A helical minibinder for a phage tail tube protein

The target is a phage tail tube protein from Novosphingobium, possibly a single domain of it. Its binding site spans strands, loops and short helices, mixing nonpolar side chains with charged ones.

Target sequence: MATDAIIGMGAAVSLDNASGTLTLLGEPITITLPNPQVADVEATHFGSPNRRREYIAGLIEDGEVTFGFNYVPGGPVDVLIMAAIEDGEARTMQVDIPRKGTTPYRFTFEVIVKGWEKAIPIDDRLTATLTARVTGPVTAAEVAP

Starting binder, 88 residues in four helices: SNFLFQMYLQLMMFILDNLSPEGRKRFEEVAAEGKEKGLSNKEVFDRQDELLIELNPELKKQVEEKIDKFLKIYEKQIEEEEEKERNQ

Modelled complex:
């Protein structure tokens, strides 16, 4: 079946401000997700299963996250993200991903915010894309009831 | 790349959903301890992989199948992007 966790369908993303307070950025409207139901392709690039896991682990050490949001010019989210870009300091990000019938999983990790690209689609709905580099390990926890 | 990190989060969700509550707690404790000790993401991932084998070898097998599928999709997407650039 499709993955049980569809990022962008009810996920909540929060980012630390300069005072150490996590601020909700919102529910992202765009995320690129792999589709595990897509057909067999030959995995000639990788050797044993353990080698494949080492490859994934190596790639996530320099990982980058990209989230699209509805954009409110001059709002608190806009101000926060622009400040994060300006100072270039590491900030805590949390991503809460919902689960059916129970509390979300909360992923916590450090990022350096790299970009906040705004766009106006044909129908004049403002969007912006957050790009951030992951700079440390990801911790995960269930959100307590 | 955004694709690989999101794949990693989806794998984590799959693992955590299929572990017992006690297994999930142990899994989370490995990551928290790694952060405290300043371990790299790879080191934390490797420790969690060893724990997964201990906790649920059948789930470990299922995780490997998902990784294989994800990496095949990733490789195909890279090849398509490179071909597209060459044809411009």
């Amino acid at each position: 079946m499709a993955t049980d966790a569809i990022i962008g369908m009810g996920a909540a993303v929060s980012l630390d401000n300069a005072s150490g307070t996590l601020t909700l950025l919102g529910e992202p409207i765009t995320i690129t997700l792999p589709n595990p139901q897509v057909a067999d392709v030959e995995a000639t690039h990788f050797g044993s299963p353990n080698r494949r896991r080492e490859y994934i682990a190596g790639l996530i050490e320099d990982g980058e996250v990209t989230f699209g949001f509805n954009y409110v010019p001059g709002g608190p989210v806009d101000v926060l993200i622009m400040a994060a870009i300006e100072d270039g300091e590491a900030r805590t990000m949390q991503v809460d991903i919902p689960r059916k019938g129970t509390t979300p999983y909360r992923f916590t990790f450090e990022v350096i915010v790299k970009g906040w690209e705004k766009a106006i689609p044909i129908d004049d709905r403002l969007t912006a894309t957050l790009t951030a580099r992951v700079t440390g390990p990801v911790t995960a926890a269930e959100v307590a009831p | 790349s955004n694709f690989l990190f999101q794949m990693y989060l989806q794998l984590m969700m799959f693992i955590l959903d299929n572990l017992s509550p006690e297994g999930r707690k142990r899994f989370e404790e490995v990551a928290a301890e790694g952060k405290e000790k300043g371990l790299s993401n790879k080191e934390v991932f490797d420790r969690q992989d060893e724990l997964l084998i201990e906790l649920n070898p059948e789930l470990k097998k299922q995780v490997e199948e998902k990784i294989d599928k994800f990496l095949k999709i990733y490789e195909k997407q890279i090849e398509e992007e490179e071909e597209k650039e060459r044809n411009q």

All structures and effects on binding are a model's computed estimates, not measurements. Each trial alters the working design, the best so far. Substituted residues are always the binder's, and the partners they touch are the target's.

The first trial puts tyrosine in place of Arg24, which pairs with Glu142; arginine in place of Lys35, which rests on Pro137 and Thr139; and glutamine in place of Lys69, which has no steady partner. Predicted binding is stronger, and all three are kept. Tyr24 lies against Tyr105 and hydrogen-bonds to the Glu142 backbone, while Arg35 reaches Glu110 and hydrogen-bonds to Thr139. Either could account for the gain.

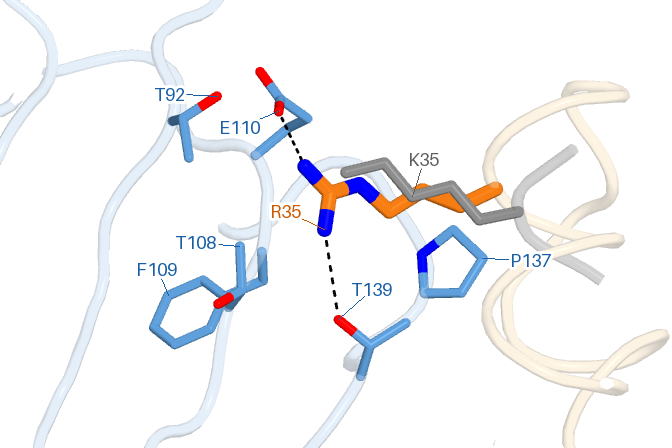
Arginine in place of Lys35 near the target's Glu110, Pro137 and Thr139, with the old side chain gray, the new orange and target residues blue. The close-ups each come from a single predicted structure, whose polar contacts are dashed; the text follows the consensus of the predictions, so the two can differ.

Next come leucine in place of Gln10, which grazes Leu33; leucine in place of Glu28, which hydrogen-bonds to the Ala140 backbone; and threonine in place of Glu75, which brushes Phe46. The variant ranks far lower, with no reliable binding arrangement. Leucine cannot supply Glu28's hydrogen bond, one possible cause.

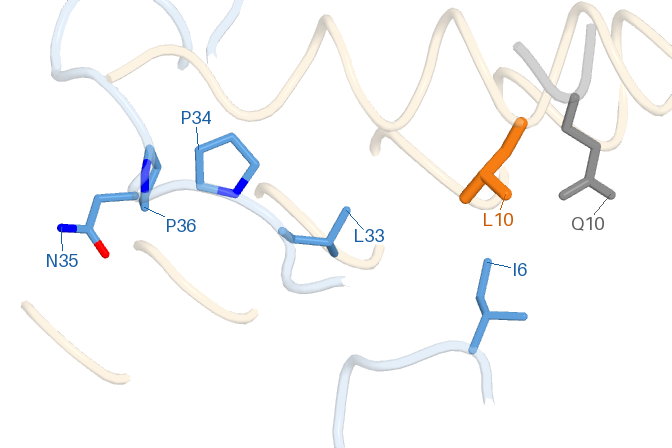
Leucine in place of Gln10 beside the target's Leu33 and Pro34.

Valine in place of Ile67 shortens a helix 4 side chain that leans on Ile56. The modelled interaction gets weaker. Valine still touches Ile56 and also meets Arg52, but with one carbon fewer it probably fills the space less well.

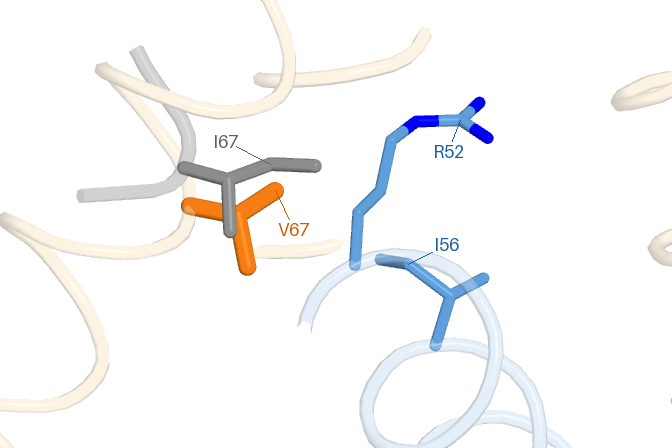
Valine in place of Ile67, with the target's Arg52 and Ile56.

The fourth trial has leucine in place of Gln6, which contacts Ile31 and Leu33, and methionine in place of Tyr24, the partner of Tyr105 and Glu142. Predicted binding hardly changes, and neither is adopted. Leu6 keeps the same neighbours, while Met24 only skims Tyr105, suggesting some latitude at both positions.

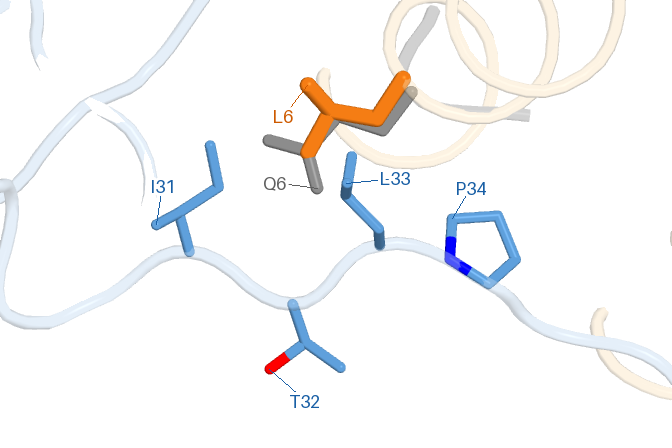
Leucine in place of Gln6 near the target's Ile31 and Leu33.

Tyrosine in place of Phe5, which nestles among Val65, Phe109, Val134 and Val138, is combined with valine in place of Glu28, at Ala140, and valine in place of Phe70, at Pro36. The set is predicted to diminish binding sharply, and the model finds no convincing complex. Burying a hydroxyl in a nonpolar pocket may be costly, though the other changes could matter as much.

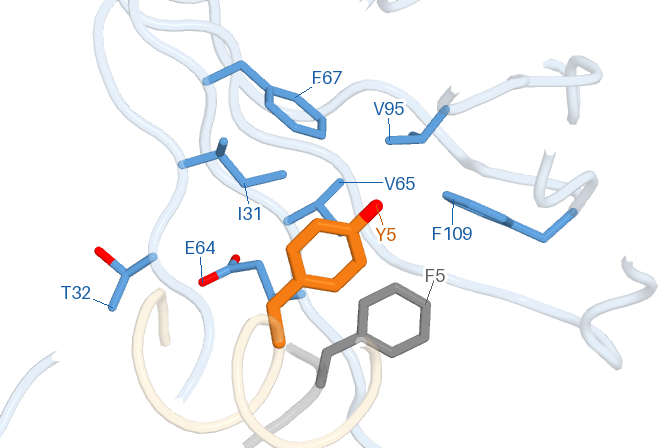
Tyrosine in place of Phe5, overlaid on the earlier pose near the target's Val65 and Phe109.

Serine in place of Asn2 alters a residue hydrogen-bonded to the Thr66 backbone, and glutamine in place of Tyr8 replaces a ring lying on Ile60 and Val138. The pair ranks higher and joins the working design. Both new residues make only faint contact, but the binder's Gln10 now meets Leu33 and its Met12 meets Val138. Smaller side chains may let helix 1 settle better.

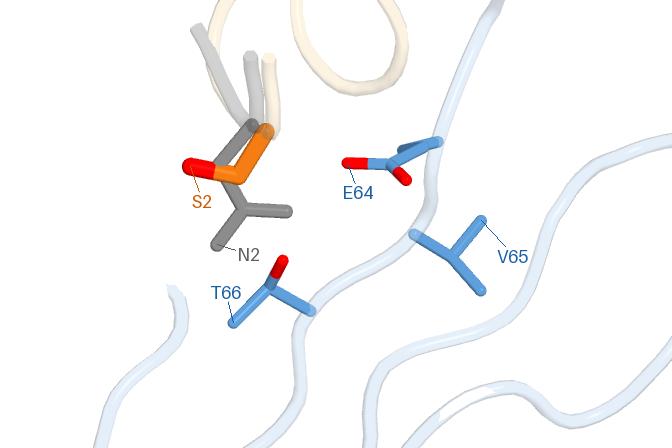
Serine in place of Asn2 beside the target's Glu64, Val65 and Thr66.

The seventh trial sets glutamine in place of Leu16, leucine in place of Glu28 and isoleucine in place of Ala31, which touch Tyr105, Ala140 and Thr139 respectively. Predicted binding is much weaker, and no dependable pose emerges. Each steep drop so far includes a nonpolar residue at position 28, although never alone.

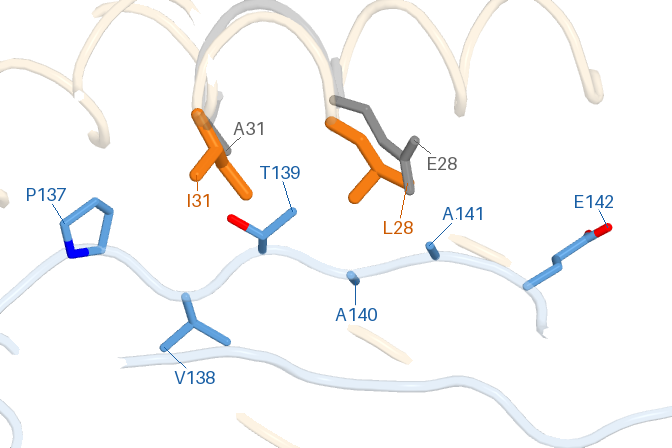
Leucine in place of Glu28 and isoleucine in place of Ala31, overlaid on the earlier pose near the target's Thr139 and Ala140.

Tyrosine in place of Phe70 adds a hydroxyl to a ring resting on Pro34 and Pro36. This is predicted to boost binding and is carried forward. The ring keeps both prolines, which are good partners for aromatic faces, but no new contact explains the gain.

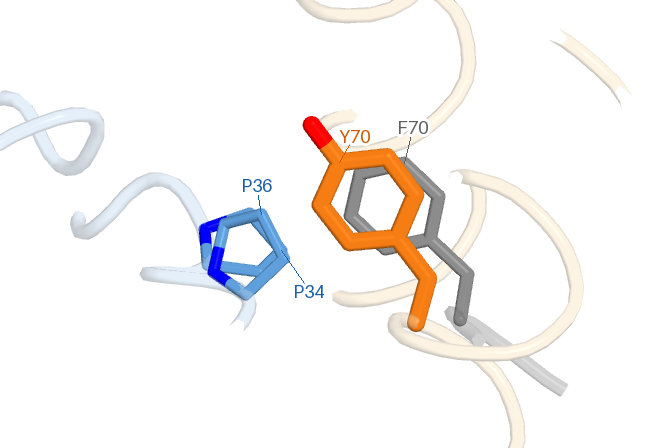
Tyrosine in place of Phe70, with the target's Pro34 and Pro36.

Methionine in place of Leu16 changes a helix 1 contact with Tyr105. The substitution is expected to hurt. Met16 reaches Ala140 as well, but the binder's Asp17 loses its salt bridge to Arg99 and its backbone hydrogen bond to Tyr105. The longer side chain may disturb its neighbour's fit.

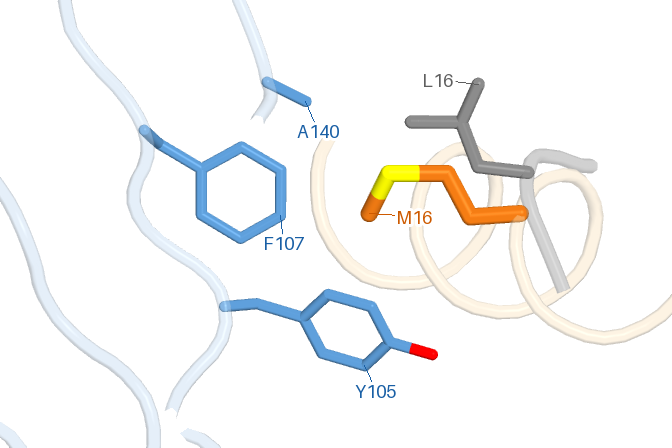
Methionine in place of Leu16 among the target's Tyr105, Phe107 and Ala140.

The tenth trial brings phenylalanine in place of Asp49, which pairs with Arg53; lysine in place of Glu65, which has no steady partner; and methionine in place of Ile67, at Ile56. The modelled interaction gets far weaker, leaving the binder's placement uncertain. Losing the salt bridge and reshaping the Ile56 contact are both plausible causes.

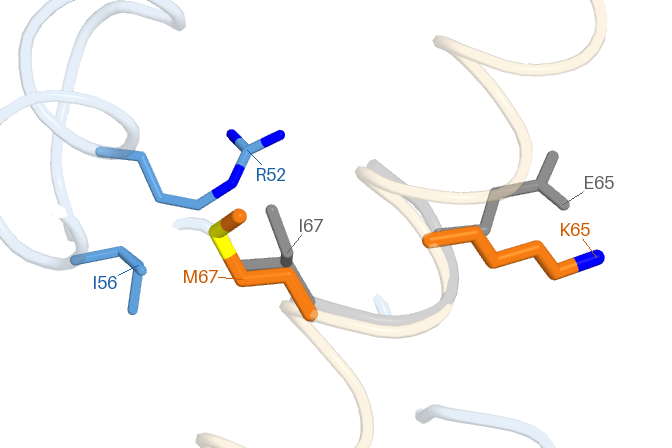
Methionine in place of Ile67 and lysine in place of Glu65, overlaid on the earlier pose near the target's Arg52 and Ile56.

Asparagine in place of Gln6, which lies on Leu33, is tried with alanine in place of Arg35, which hydrogen-bonds to Thr139. The result ranks far lower and has no trustworthy pose. Both side chains are shorter and may fall short of useful contacts.

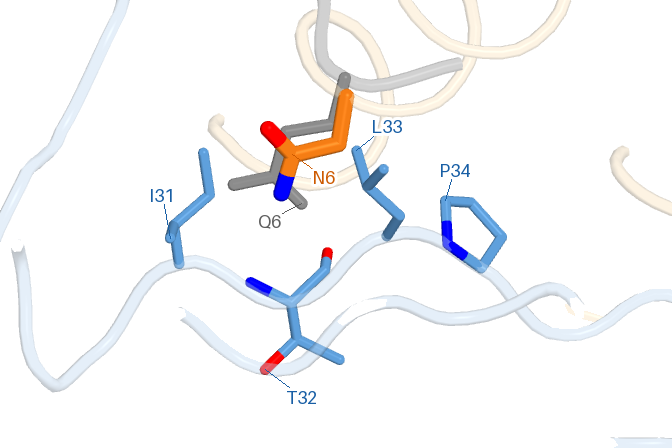
Asparagine in place of Gln6, overlaid on the earlier pose near the target's Thr32 and Leu33.

Helix 1 then takes alanine in place of Phe5, in its nonpolar pocket; leucine in place of Gln8, at Ile60; and phenylalanine in place of Leu9, at Phe107 and Val138. Predicted binding is much weaker, and the model cannot place the binder with confidence. Alanine would leave the pocket largely empty, and Phe9 may crowd its surroundings.

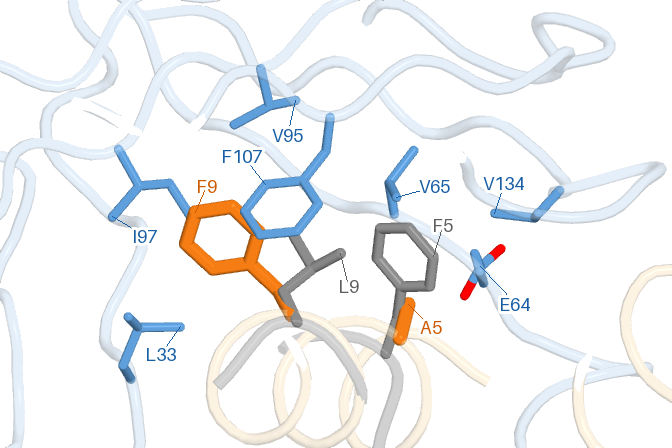
Alanine in place of Phe5 and phenylalanine in place of Leu9, overlaid on the earlier pose near the target's Val65, Phe107 and Val134.

Asparagine in place of Gln6, at Leu33, returns with lysine in place of Arg35, at Thr139. The pair is expected to hurt considerably, although Asn6 still touches Leu33 and Lys35 pairs with Glu110. The contacts do not explain so large a drop. Suspicion falls on Asn6, which is shared with the eleventh trial and favors helices less than glutamine does.

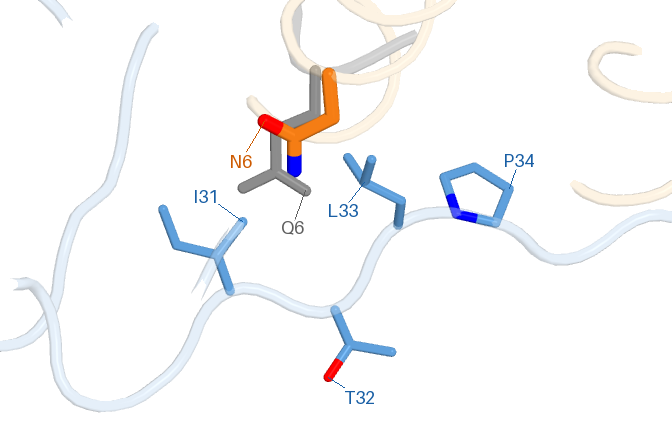
Asparagine in place of Gln6 beside the target's Ile31, Thr32 and Leu33.

The fourteenth trial uses glycine in place of Leu4, which touches Leu59; lysine in place of Tyr24, which contacts Tyr105 and Glu142; and lysine in place of the unpartnered Glu65. The modelled interaction gets stronger, and this becomes the working design. Lys24 forms a salt bridge with Glu142, and the binder's Met12 and Leu16 reach Ala140. These gains may outweigh the lost contacts, among them the bridge from the binder's Asp17 to Arg99.

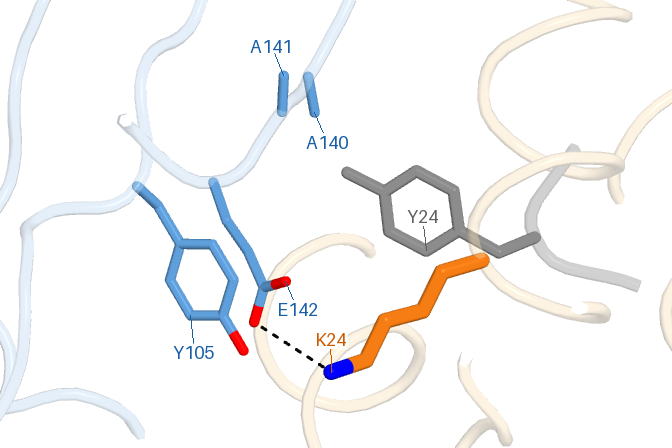
Lysine in place of Tyr24 near the target's Tyr105 and Glu142.

Aspartate in place of the binder's Glu64 and leucine in place of Lys66 change residues paired with Arg52 and Asp4 respectively. The ranking stays about level, so the working design stands. Both salt bridges vanish, but one from the binder's Asp49 to Arg53 appears and perhaps compensates.

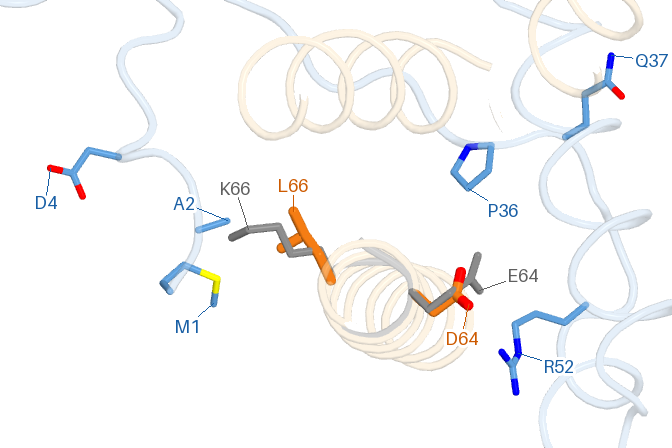
Leucine in place of Lys66 and aspartate in place of Glu64, near the target's Asp4 and Arg52.

Tyrosine in place of Ser1, whose backbone hydrogen-bonds to Leu59, Asp62 and the target's Glu64, comes with isoleucine in place of the unpartnered Phe14 and methionine in place of Asp17, which hydrogen-bonds to Tyr105. Predicted binding is far weaker. Tyr1 makes only glancing contact and Met17 none that is steady, so helix 1 has probably lost an anchor at each end.

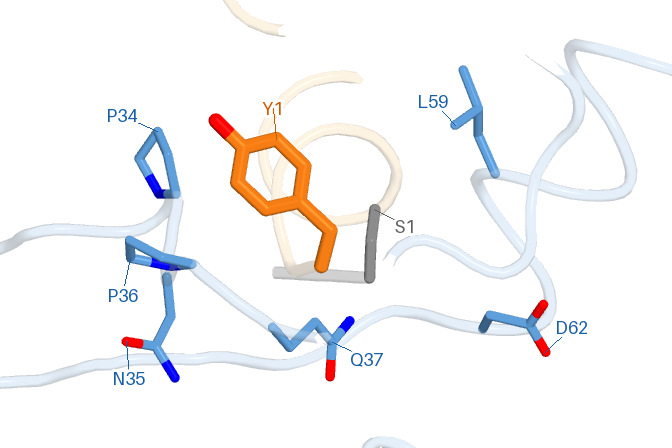
Tyrosine in place of Ser1, with the target's Leu59 and Asp62.

Proline in place of Leu16, at Tyr105 and Ala140, accompanies asparagine in place of Glu28, at Ala141, and methionine in place of the binder's Glu64, at Arg52. The variant ranks lower. Pro16 and Asn28 scarcely reach the target, and Met64 touches Arg52 without pairing with its charge. Proline, lacking a backbone NH, may also distort helix 1.

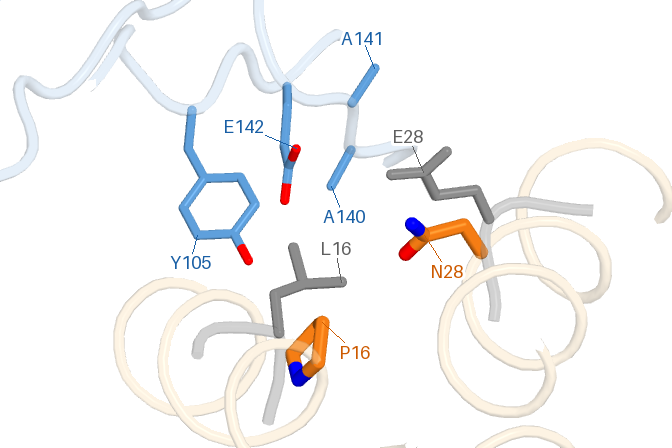
Proline in place of Leu16 and asparagine in place of Glu28, near the target's Tyr105, Ala140 and Ala141.

The eighteenth trial places isoleucine in place of Leu9, tryptophan in place of Ala31 and glutamine in place of Lys42, which touch Phe107, Thr139 and Ala57 respectively. Predicted binding is essentially unchanged, and none is retained. Ile9 holds Phe107 and Trp31 extends to Ala140, but the binder's Asn41 loses its grip on Gly136 through Val138, possibly cancelling any benefit.

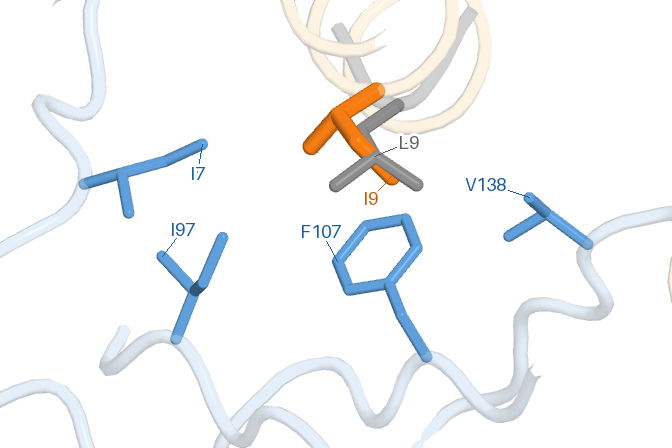
Isoleucine in place of Leu9 near the target's Phe107 and Val138.

Glutamine in place of Met13, which sits against Ile97, Tyr105 and Phe107, is tested with valine in place of the binder's Glu64 and glutamate in place of Lys66, the partners of Arg52 and Asp4. The modelled interaction gets weaker. Gln13 keeps the same neighbours but brings an amide into a largely nonpolar patch. Both salt bridges go too, though the fifteenth trial tolerates that, pointing tentatively to Gln13 or to the negative charge of Glu66 near Asp4.

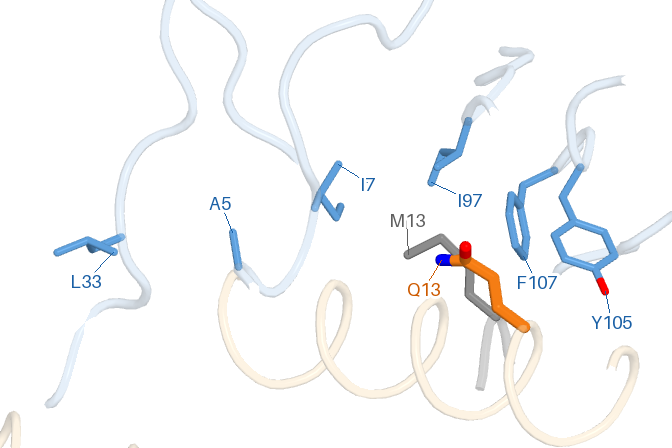
Glutamine in place of Met13 among the target's Ile97, Tyr105 and Phe107.

The best design overall is the one from the fourteenth trial, which ranks far higher than the start and has a confidently predicted interface. It carries Ser2, Gly4, Gln8, Lys24, Arg35, Lys65, Gln69 and Tyr70.

Final sequence: SSFGFQMQLQLMMFILDNLSPEGKKRFEEVAAEGREKGLSNKEVFDRQDELLIELNPELKKQVEKKIDQYLKIYEKQIEEEEEKERNQ

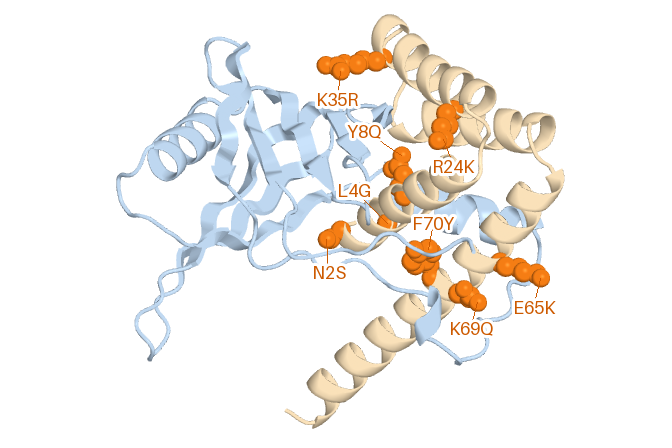
The final complex, with the target pale blue, the binder pale orange and side chains that differ from the start as orange spheres.

The predictions favor a binder whose first helix lays nonpolar side chains along the target's strands: Phe5 in the pocket around Val65 and Phe109, leucine or isoleucine at position 9 against Phe107, and Met12, Met13 and Leu16 across Phe107, Tyr105 and Ala140. The binder's Ser1 and Asp17 secure that helix with hydrogen bonds. On helix 4, single substitutions support isoleucine over valine at position 67, against the target's Ile56, and tyrosine over phenylalanine at position 70, against its Pro34 and Pro36. Complementary charges, such as the binder's Lys24 opposite the target's Glu142, suit the rim, though individual salt bridges appear replaceable.

The predictions disfavor methionine in place of Leu16. With less certainty, since these substitutions come only in combinations, they also argue against replacing the binder's Phe5, shortening Gln6 to asparagine, making Met13 polar, or making Asp17 or Glu28 nonpolar.